# A nanobody against a Nitrosopumilus output domain-containing protein

The target was a Nitrosopumilus output domain-containing protein from Acidilobus, possibly a single domain of it.

Target sequence: MLERGLRRAALGLLADLEVYFRETVGRGFVQYLMEDPVRAYRLAASRYPESLVRAALRAALRLGLGASSADVELAVEMLSTGIPSKFLALLNRAAQ

Starting nanobody (VHH), numbered sequentially along the chain: QVQLQESGGGLVQAGGSLRLSCAASGGTRRPNDMGWFRQAPGKEREFVAASNRLGGFTYYADSVRGRFTISRDNAKNTVYLEMNSLKPEDTAVYYCAARTRIKQGLRDEEQYDFWGQGTQVTVSS

The predicted pose of the binder on its target:
Amino acid sequence: MLERGLRRAALGLLADLEVYFRETVGRGFVQYLMEDPVRAYRLAASRYPESLVRAALRAALRLGLGASSADVELAVEMLSTGIPSKFLALLNRAAQ
Amino acid sequence: QVQLQESGGGLVQAGGSLRLSCAASGGTRRPNDMGWFRQAPGKEREFVAASNRLGGFTYYADSVRGRFTISRDNAKNTVYLEMNSLKPEDTAVYYCAARTRIKQGLRDEEQYDFWGQGTQVTVSS
Repeated sequence: MLERGLRRAALGLLADLEVYFRETVGRGFVQYLMEDPVRAYRLAASRYPESLVRAALRAALRLGLGASSADVELAVEMLSTGIPSKFLALLNRAAQ
Repeated sequence: QVQLQESGGGLVQAGGSLRLSCAASGGTRRPNDMGWFRQAPGKEREFVAASNRLGGFTYYADSVRGRFTISRDNAKNTVYLEMNSLKPEDTAVYYCAARTRIKQGLRDEEQYDFWGQGTQVTVSS
């Protein structure tokens, strides 16, 4: 129950993030994330609770890239500390 | 490595339109990000527009948003810049740029590895 509620809140936040980013930077969240993932994370976390932003990012990576849970967890963890390298590696793998 | 060939520049009156093309060839990997930068005389080169292959997103400088449209033909590894409602301020050499890896700094010229020779666009009053 609690975990399902957090998952639903994370998916709902993805929709809110798309609107918020379009209004704030003129581009949707996913589009801005692909442009500058560290800034996208920081902007999202300045507006929303960080734990929910991380959950929304995990959902975006799973739905958008089909990445494994382990890869997604690591990419989001590193991104939250300002390190985009694992996130970028996932994108480059998907672009192959 | 990757070679970029621009075409489509020229002289046009204010309010007119031009369409630039840039074809990528060579290299072992298709470019992921392709875009356009421009440099007016005496000014630094500035970002105009970019398109990524993964995701299919397009990105624009604020000064051209709504007037320019970037599009891409992935089968031909070619990017296009349709420029409408041209102003004298758009006069510049337009450079095609590409990179094969996704990196931060999509708007930063230093993050692009391959460059065309440039094509002149001149907009008269």

All structures and all shifts in binding described here were computed, and none was checked by experiment.

## CDR3 and CDR1, facing the target's Glu35 and Ala95

Step 1, R107Y in CDR3, ranked far lower than the starting design. The binder's Arg107 had rested against the target's Glu35 and formed a salt bridge with it, despite lying near the target's like-charged Arg27. With neutral tyrosine, the complex could not be modelled reliably, which suggested that the charge pair mattered.

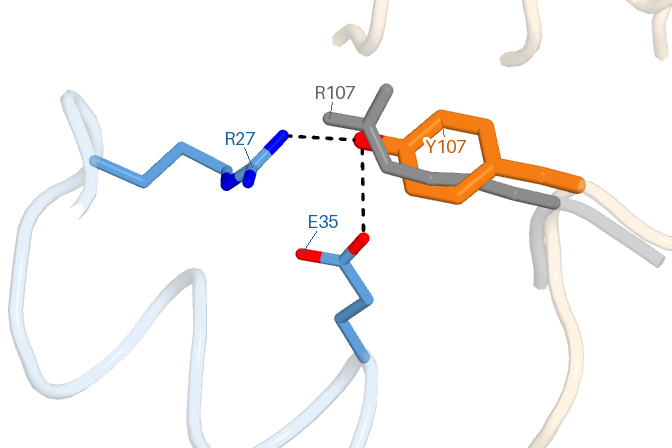
R107Y near the target's Arg27 and Glu35, with the old side chain gray, the new one orange and target residues blue. Each close-up shows one of several predicted models, with close polar atoms joined by dashes; a bond that most other predictions lack is treated as absent in the text.

In step 2, N32Q in CDR1 scored above the starting design and became the incumbent, the best design so far. Glutamine keeps asparagine's amide on a slightly longer arm. Both only grazed the target's Ala95, so the contacts did not explain the gain.

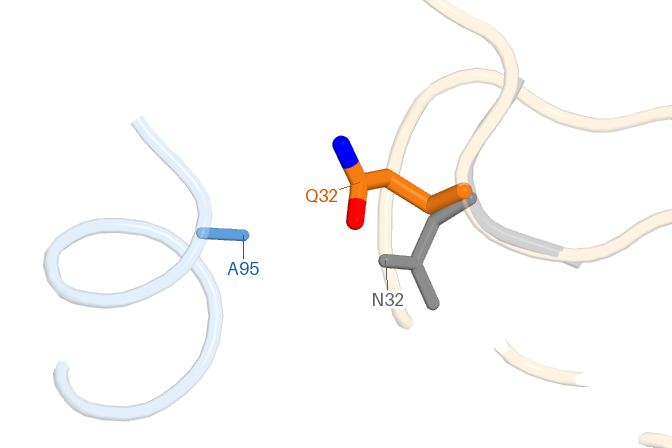
N32Q beside the target's Ala95.

Step 3 tried R107K, which ranked level with the incumbent and was not kept. Lysine lost arginine's close fit against the target's Glu35 but preserved the salt bridge, still near the target's Arg27. Positive charge therefore seemed more important here than the exact shape of the side chain.

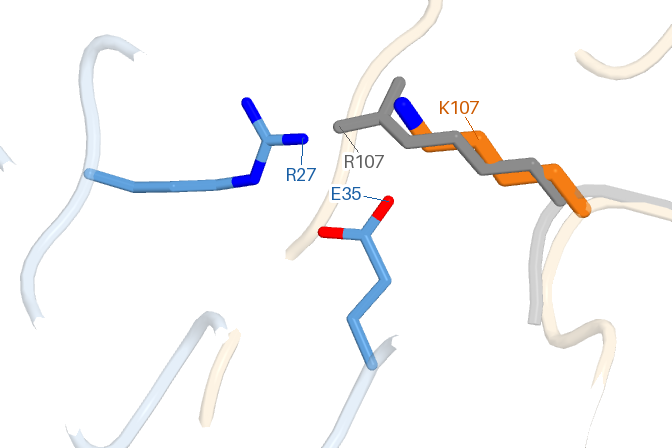
R107K with the target's Arg27 and Glu35.

## CDR2 and CDR3 along the target's Val30 to Glu35

With Y59R in CDR2, step 4 was expected to be a much weaker binder than the incumbent. The binder's Tyr59 had lain against the target's Gln31 and Glu35 and hydrogen-bonded to the Gln31 backbone. Arginine could in principle pair with a glutamate, but no dependable binding arrangement emerged. A flexible, charged chain was probably a poor substitute for the flat ring.

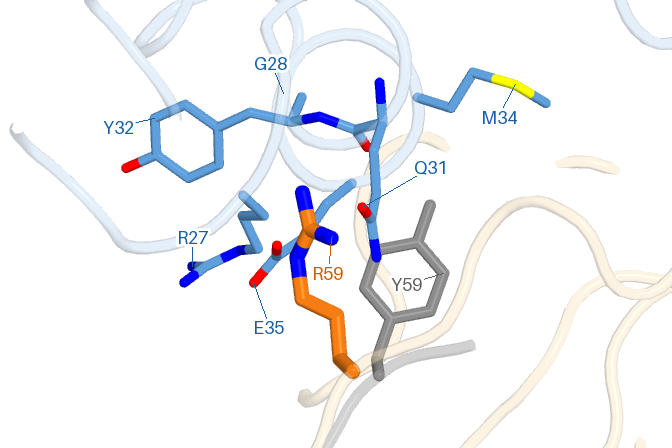
Y59R laid onto the earlier design's pose, with target residues including Arg27, Gln31, Met34 and Glu35.

L106G, the CDR3 replacement in step 5, scored far below the incumbent. The binder's Leu106 had only brushed the target's Glu35, yet the glycine variant could not be placed with any certainty. So light a contact hardly explained the drop. Leucine may have supported the loop's shape, which glycine would loosen.

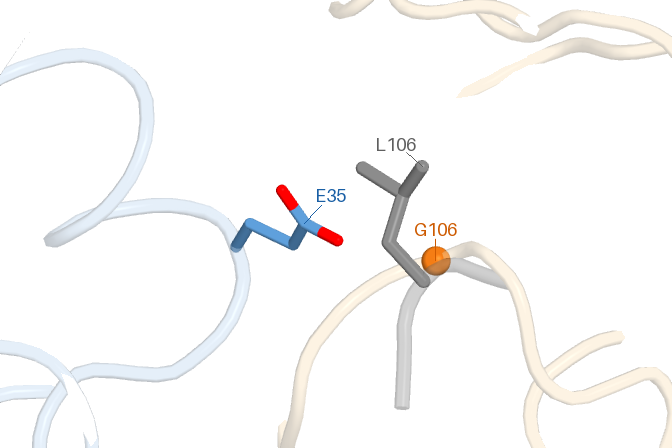
L106G laid onto the earlier design's pose, beside the target's Glu35.

Step 6 introduced F57V in CDR2 and ranked far worse. The ring of the binder's Phe57 had covered the target's Val30, Gln31 and Met34, a largely hydrophobic patch on a helix. Valine is hydrophobic too, but was probably too short to span it, and the model of the complex became unreliable.

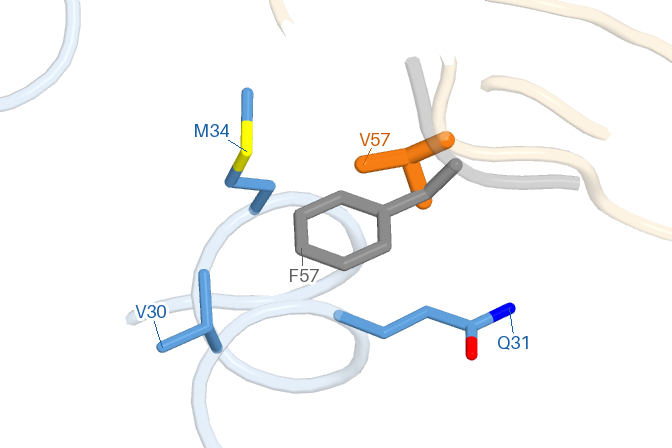
F57V with the target's Val30, Gln31 and Met34.

Next door, T58I ranked much lower than the incumbent in step 7. The binder's Thr58 had hydrogen-bonded to the target's Gln31 through its own backbone, which isoleucine could also offer. Even so, the variant found no convincing position on the target. Exchanging a small polar side chain for a bulkier nonpolar one may have disturbed the local structure.

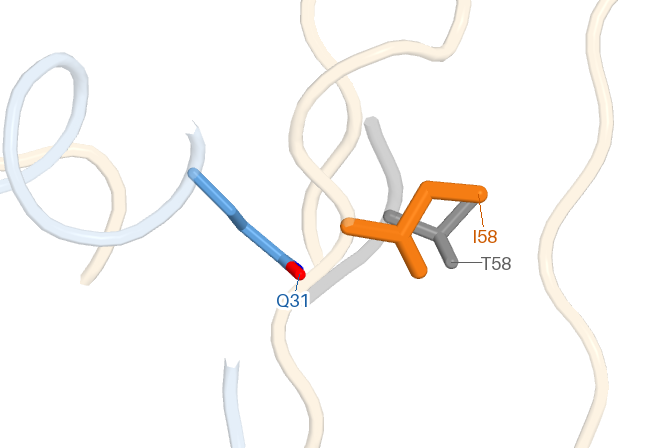
T58I laid onto the earlier design's pose, near the target's Gln31.

Step 8, F57M, scored about the same as the incumbent, so phenylalanine stayed. Methionine reached the target's Val30, Gln31 and Met34, just as the ring had. Set beside valine, this suggested that the site needed a hydrophobic side chain with enough reach, though not necessarily an aromatic one.

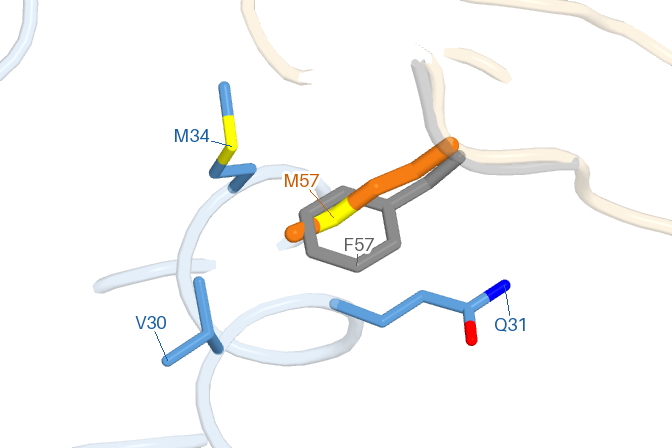
F57M against the target's Val30, Gln31 and Met34.

For R107S in step 9, the prediction was a far weaker binder. Short, neutral serine could not reproduce arginine's salt bridge to the target's Glu35, and the binding geometry was left unresolved. Both neutral replacements at this position had now fallen sharply while lysine had held level, strengthening the case for a positive charge.

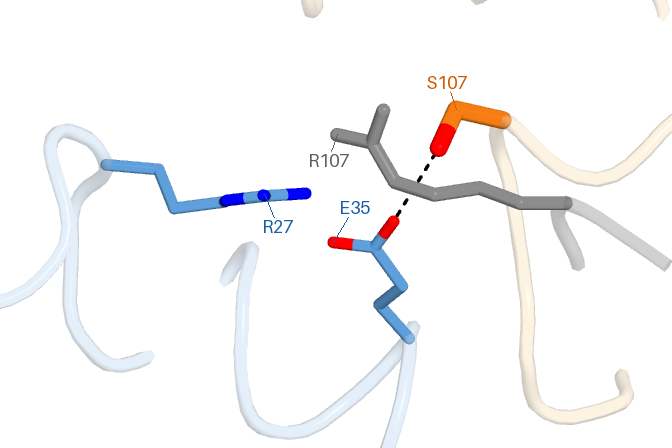
R107S with the target's Arg27 and Glu35.

## The target's Leu91 and Asn92, and the surface around Met34

Step 10 made the CDR3 replacement I102G, which ranked far below the incumbent. The binder's Ile102 had nestled against the target's Leu91 and Asn92, with its backbone hydrogen-bonded to Asn92. The glycine variant gave no trustworthy complex. Removing the side chain presumably cost both hydrophobic contact and some of the stiffness that positioned the backbone.

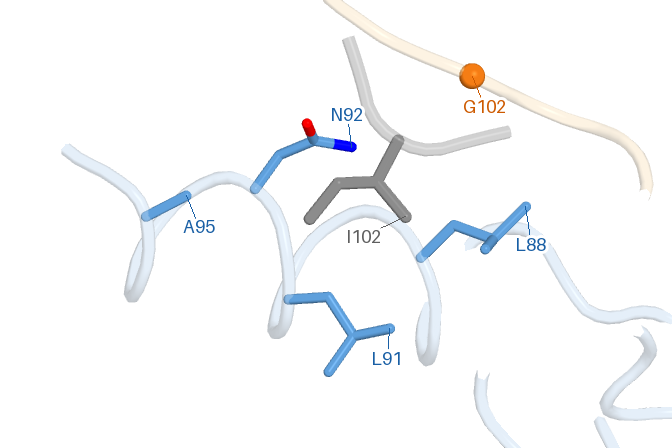
I102G laid onto the earlier design's pose, with the target's Leu88, Leu91, Asn92 and Ala95.

N52Y in CDR2 ranked worse than the incumbent in step 11. The binder's Asn52 had made only glancing contact with the target's Met34, whereas tyrosine pressed against that residue and hydrogen-bonded to its backbone. These additions did not account for the decline. The rigid ring may have carried a cost in fit, a reminder that added contacts need not improve a design.

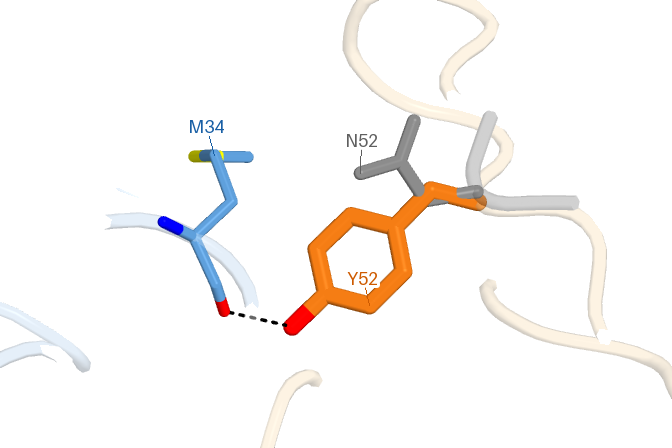
N52Y beside the target's Met34.

In step 12, Y59S scored far below the incumbent. Serine retains a hydroxyl but lacks the ring that had carried tyrosine's to the backbone of the target's Gln31 and had covered Gln31 and Glu35. As with arginine, the complex was too uncertain to interpret, pointing again to the value of the ring.

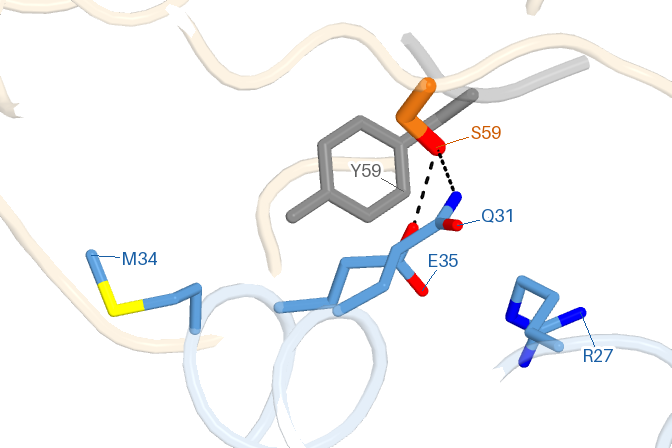
Y59S with the target's Arg27, Gln31, Met34 and Glu35.

Step 13, Y59W, was expected to be a stronger binder and became the incumbent, carrying N32Q with it. Tryptophan still lay against the target's Gln31 and Glu35, but hydrogen-bonded to Glu35 instead of the Gln31 backbone. The binder's Arg107 lost its snug contact with Glu35 while keeping the salt bridge. A broad aromatic face with a hydrogen-bond donor seemed to suit this site, which would explain why neither arginine nor serine had served.

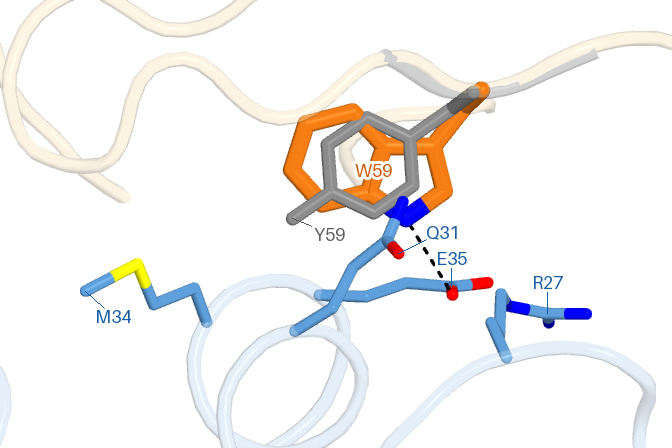
Y59W with the target's Arg27, Gln31, Met34 and Glu35.

The CDR3 replacement R101L left the ranking essentially unchanged in step 14 and was not adopted. Arginine and leucine each made only marginal contact with the target's Asn92. Such different side chains performing alike suggested that this position contributed little.

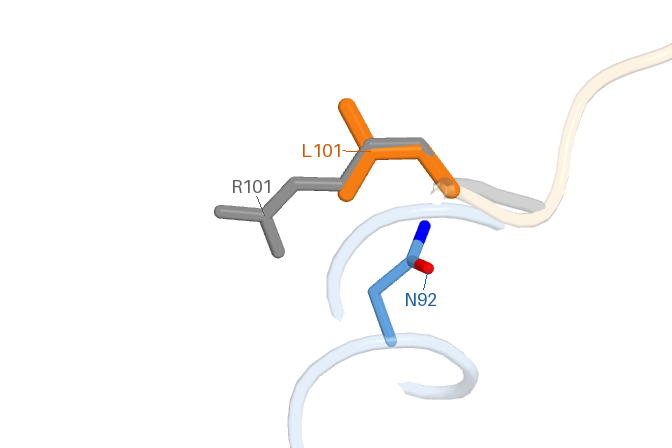
R101L near the target's Asn92.

With N52R, step 15 ranked higher and took over as the incumbent, retaining N32Q/Y59W. Where asparagine had merely skimmed the target's Met34, arginine hydrogen-bonded to its backbone. Nearby, the binder's Trp59 gained contact with Met34 and a hydrogen bond to the target's Gln31 backbone. The binder's Leu106 settled against the target's Glu35, while its Leu54 lost contact with Met34.

Tyrosine at position 52 had also bonded to the Met34 backbone, so that bond alone could not explain the gain. Arginine's flexibility may have let its neighbours fit better, although tyrosine had been tried before Trp59 was present.

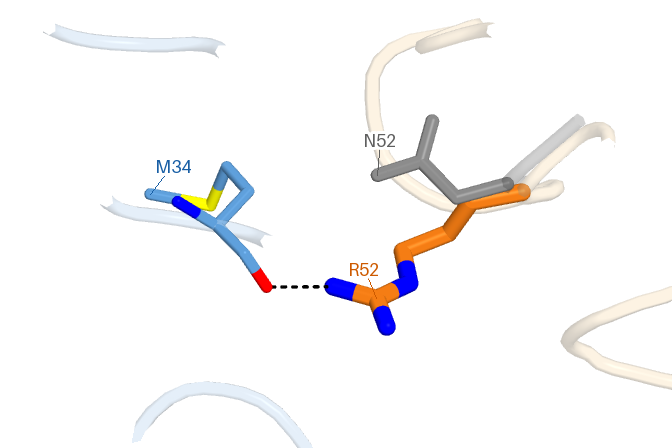
N52R beside the target's Met34.

## The target's Gln31 and Leu91 patches

Step 16 tried T58N, which scored on a par with the incumbent, and threonine was retained. The binder's backbone hydrogen bond to the target's Gln31 survived. With asparagine tolerated and isoleucine not, the position appeared to favor a small polar residue, even though the bond itself came from the main chain.

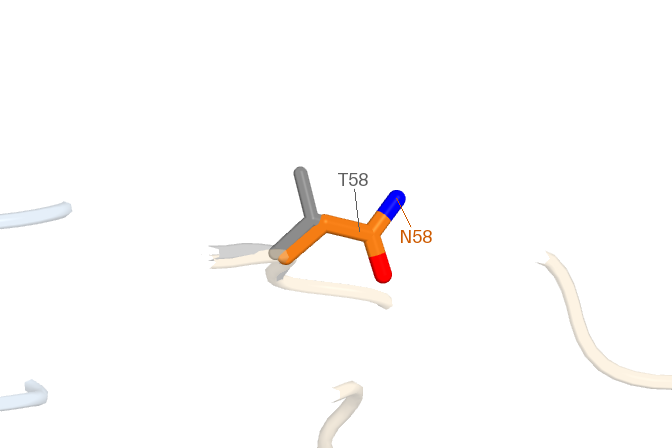
T58N, with no target residue close enough to be drawn.

I102K in step 17 was expected to be a much weaker binder than the incumbent. In place of isoleucine's close fit against the target's Leu91 and Asn92, the prediction offered no credible interface. Lysine has ample length, but its charged tip was probably ill suited to a site beside a leucine.

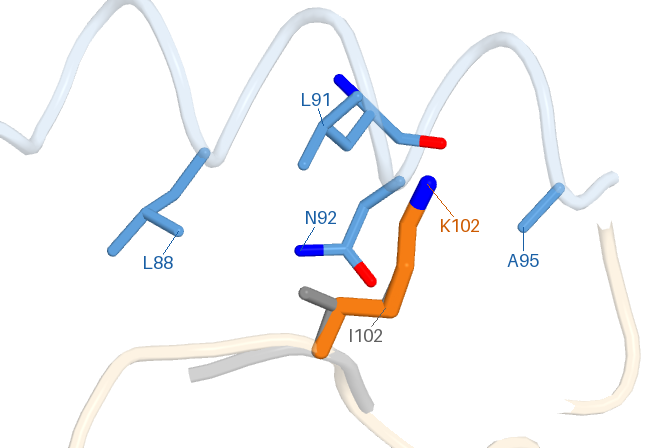
I102K laid onto the earlier design's pose, with the target's Leu88, Leu91, Asn92 and Ala95.

In step 18, F57L ranked lower than the incumbent. Leucine kept phenylalanine's contact with the target's Met34 but lost those with Val30 and Gln31. The series was consistent with a need for reach: phenylalanine and methionine spanned the patch, leucine covered part of it, and valine, the shortest, fared worst.

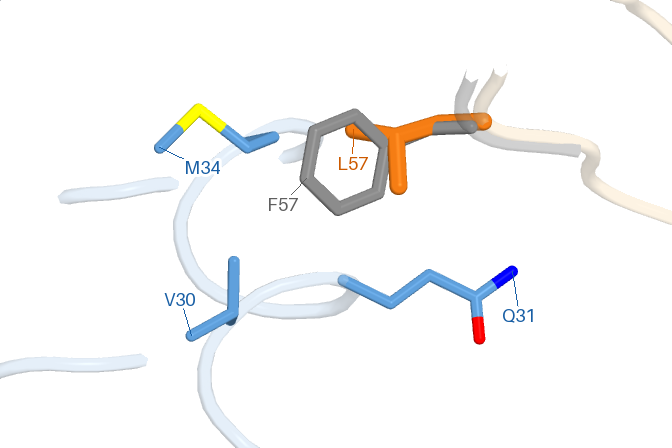
F57L with the target's Val30, Gln31 and Met34.

Step 19, I102S, scored far below the incumbent. Serine preserved the backbone hydrogen bond to the target's Asn92 but gave up isoleucine's side-chain contacts with Leu91 and Asn92. Elsewhere, the binder's Arg53 gained a hydrogen bond to the target's Ala95 backbone, and its Leu106 lost its close contact with the target's Glu35. Since the Asn92 bond survived, the missing hydrophobic side chain was the likeliest cause, in keeping with the glycine and lysine results.

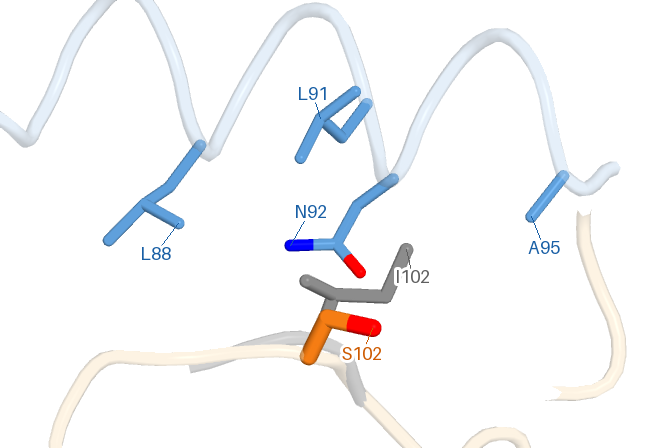
I102S with the target's Leu88, Leu91, Asn92 and Ala95.

## The whole interface

The best design overall was the incumbent from step 15, carrying N32Q/N52R/Y59W. It ranked far higher than the starting nanobody, and its interface was modelled with confidence.

Final sequence: QVQLQESGGGLVQAGGSLRLSCAASGGTRRPQDMGWFRQAPGKEREFVAASRRLGGFTWYADSVRGRFTISRDNAKNTVYLEMNSLKPEDTAVYYCAARTRIKQGLRDEEQYDFWGQGTQVTVSS

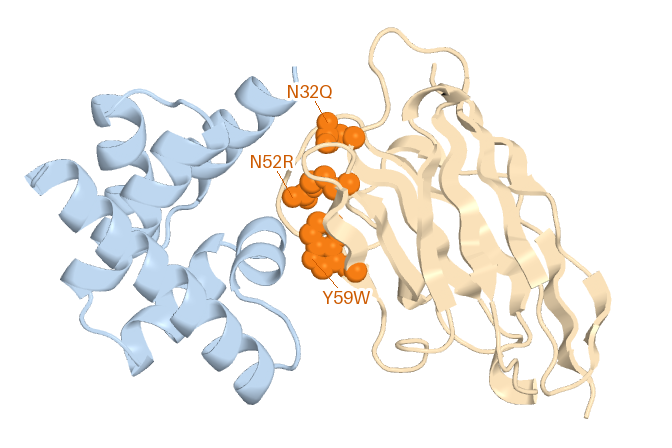
The whole final complex, with the target pale blue, the binder pale orange and the side chains that differ from the start as orange spheres.

On the target's helix from Val30 to Glu35, the predictions favored broad coverage by CDR2. Binder position 57 did best with a long hydrophobic side chain, phenylalanine or methionine, across Val30, Gln31 and Met34. Position 59 called for an aromatic hydrogen-bond donor against Gln31 and Glu35, with tryptophan ahead of tyrosine. Arginine was preferred at 52, reaching the Met34 backbone, and a small polar residue at 58.

From CDR3, the predictions favored a positive charge at 107 to pair with the target's Glu35, even with the target's Arg27 nearby. They also favored keeping Leu106 beside it and hydrophobic Ile102 against the target's Leu91 and Asn92. Position 101 appeared permissive, and CDR1 did better with Gln32 for no evident reason. The binder's Leu54, against the target's Leu91, Ala94 and Ala95, and its Gln104, against the target's Pro84, also contributed contacts but were never varied.

The changes to avoid, by these predictions, were shorter branched side chains at 57, tyrosine at 52, isoleucine at 58 and glycine at 106. The computed rankings also fell sharply on removing the ring at 59 or the charge at 107, and on putting a tiny or charged residue at 102.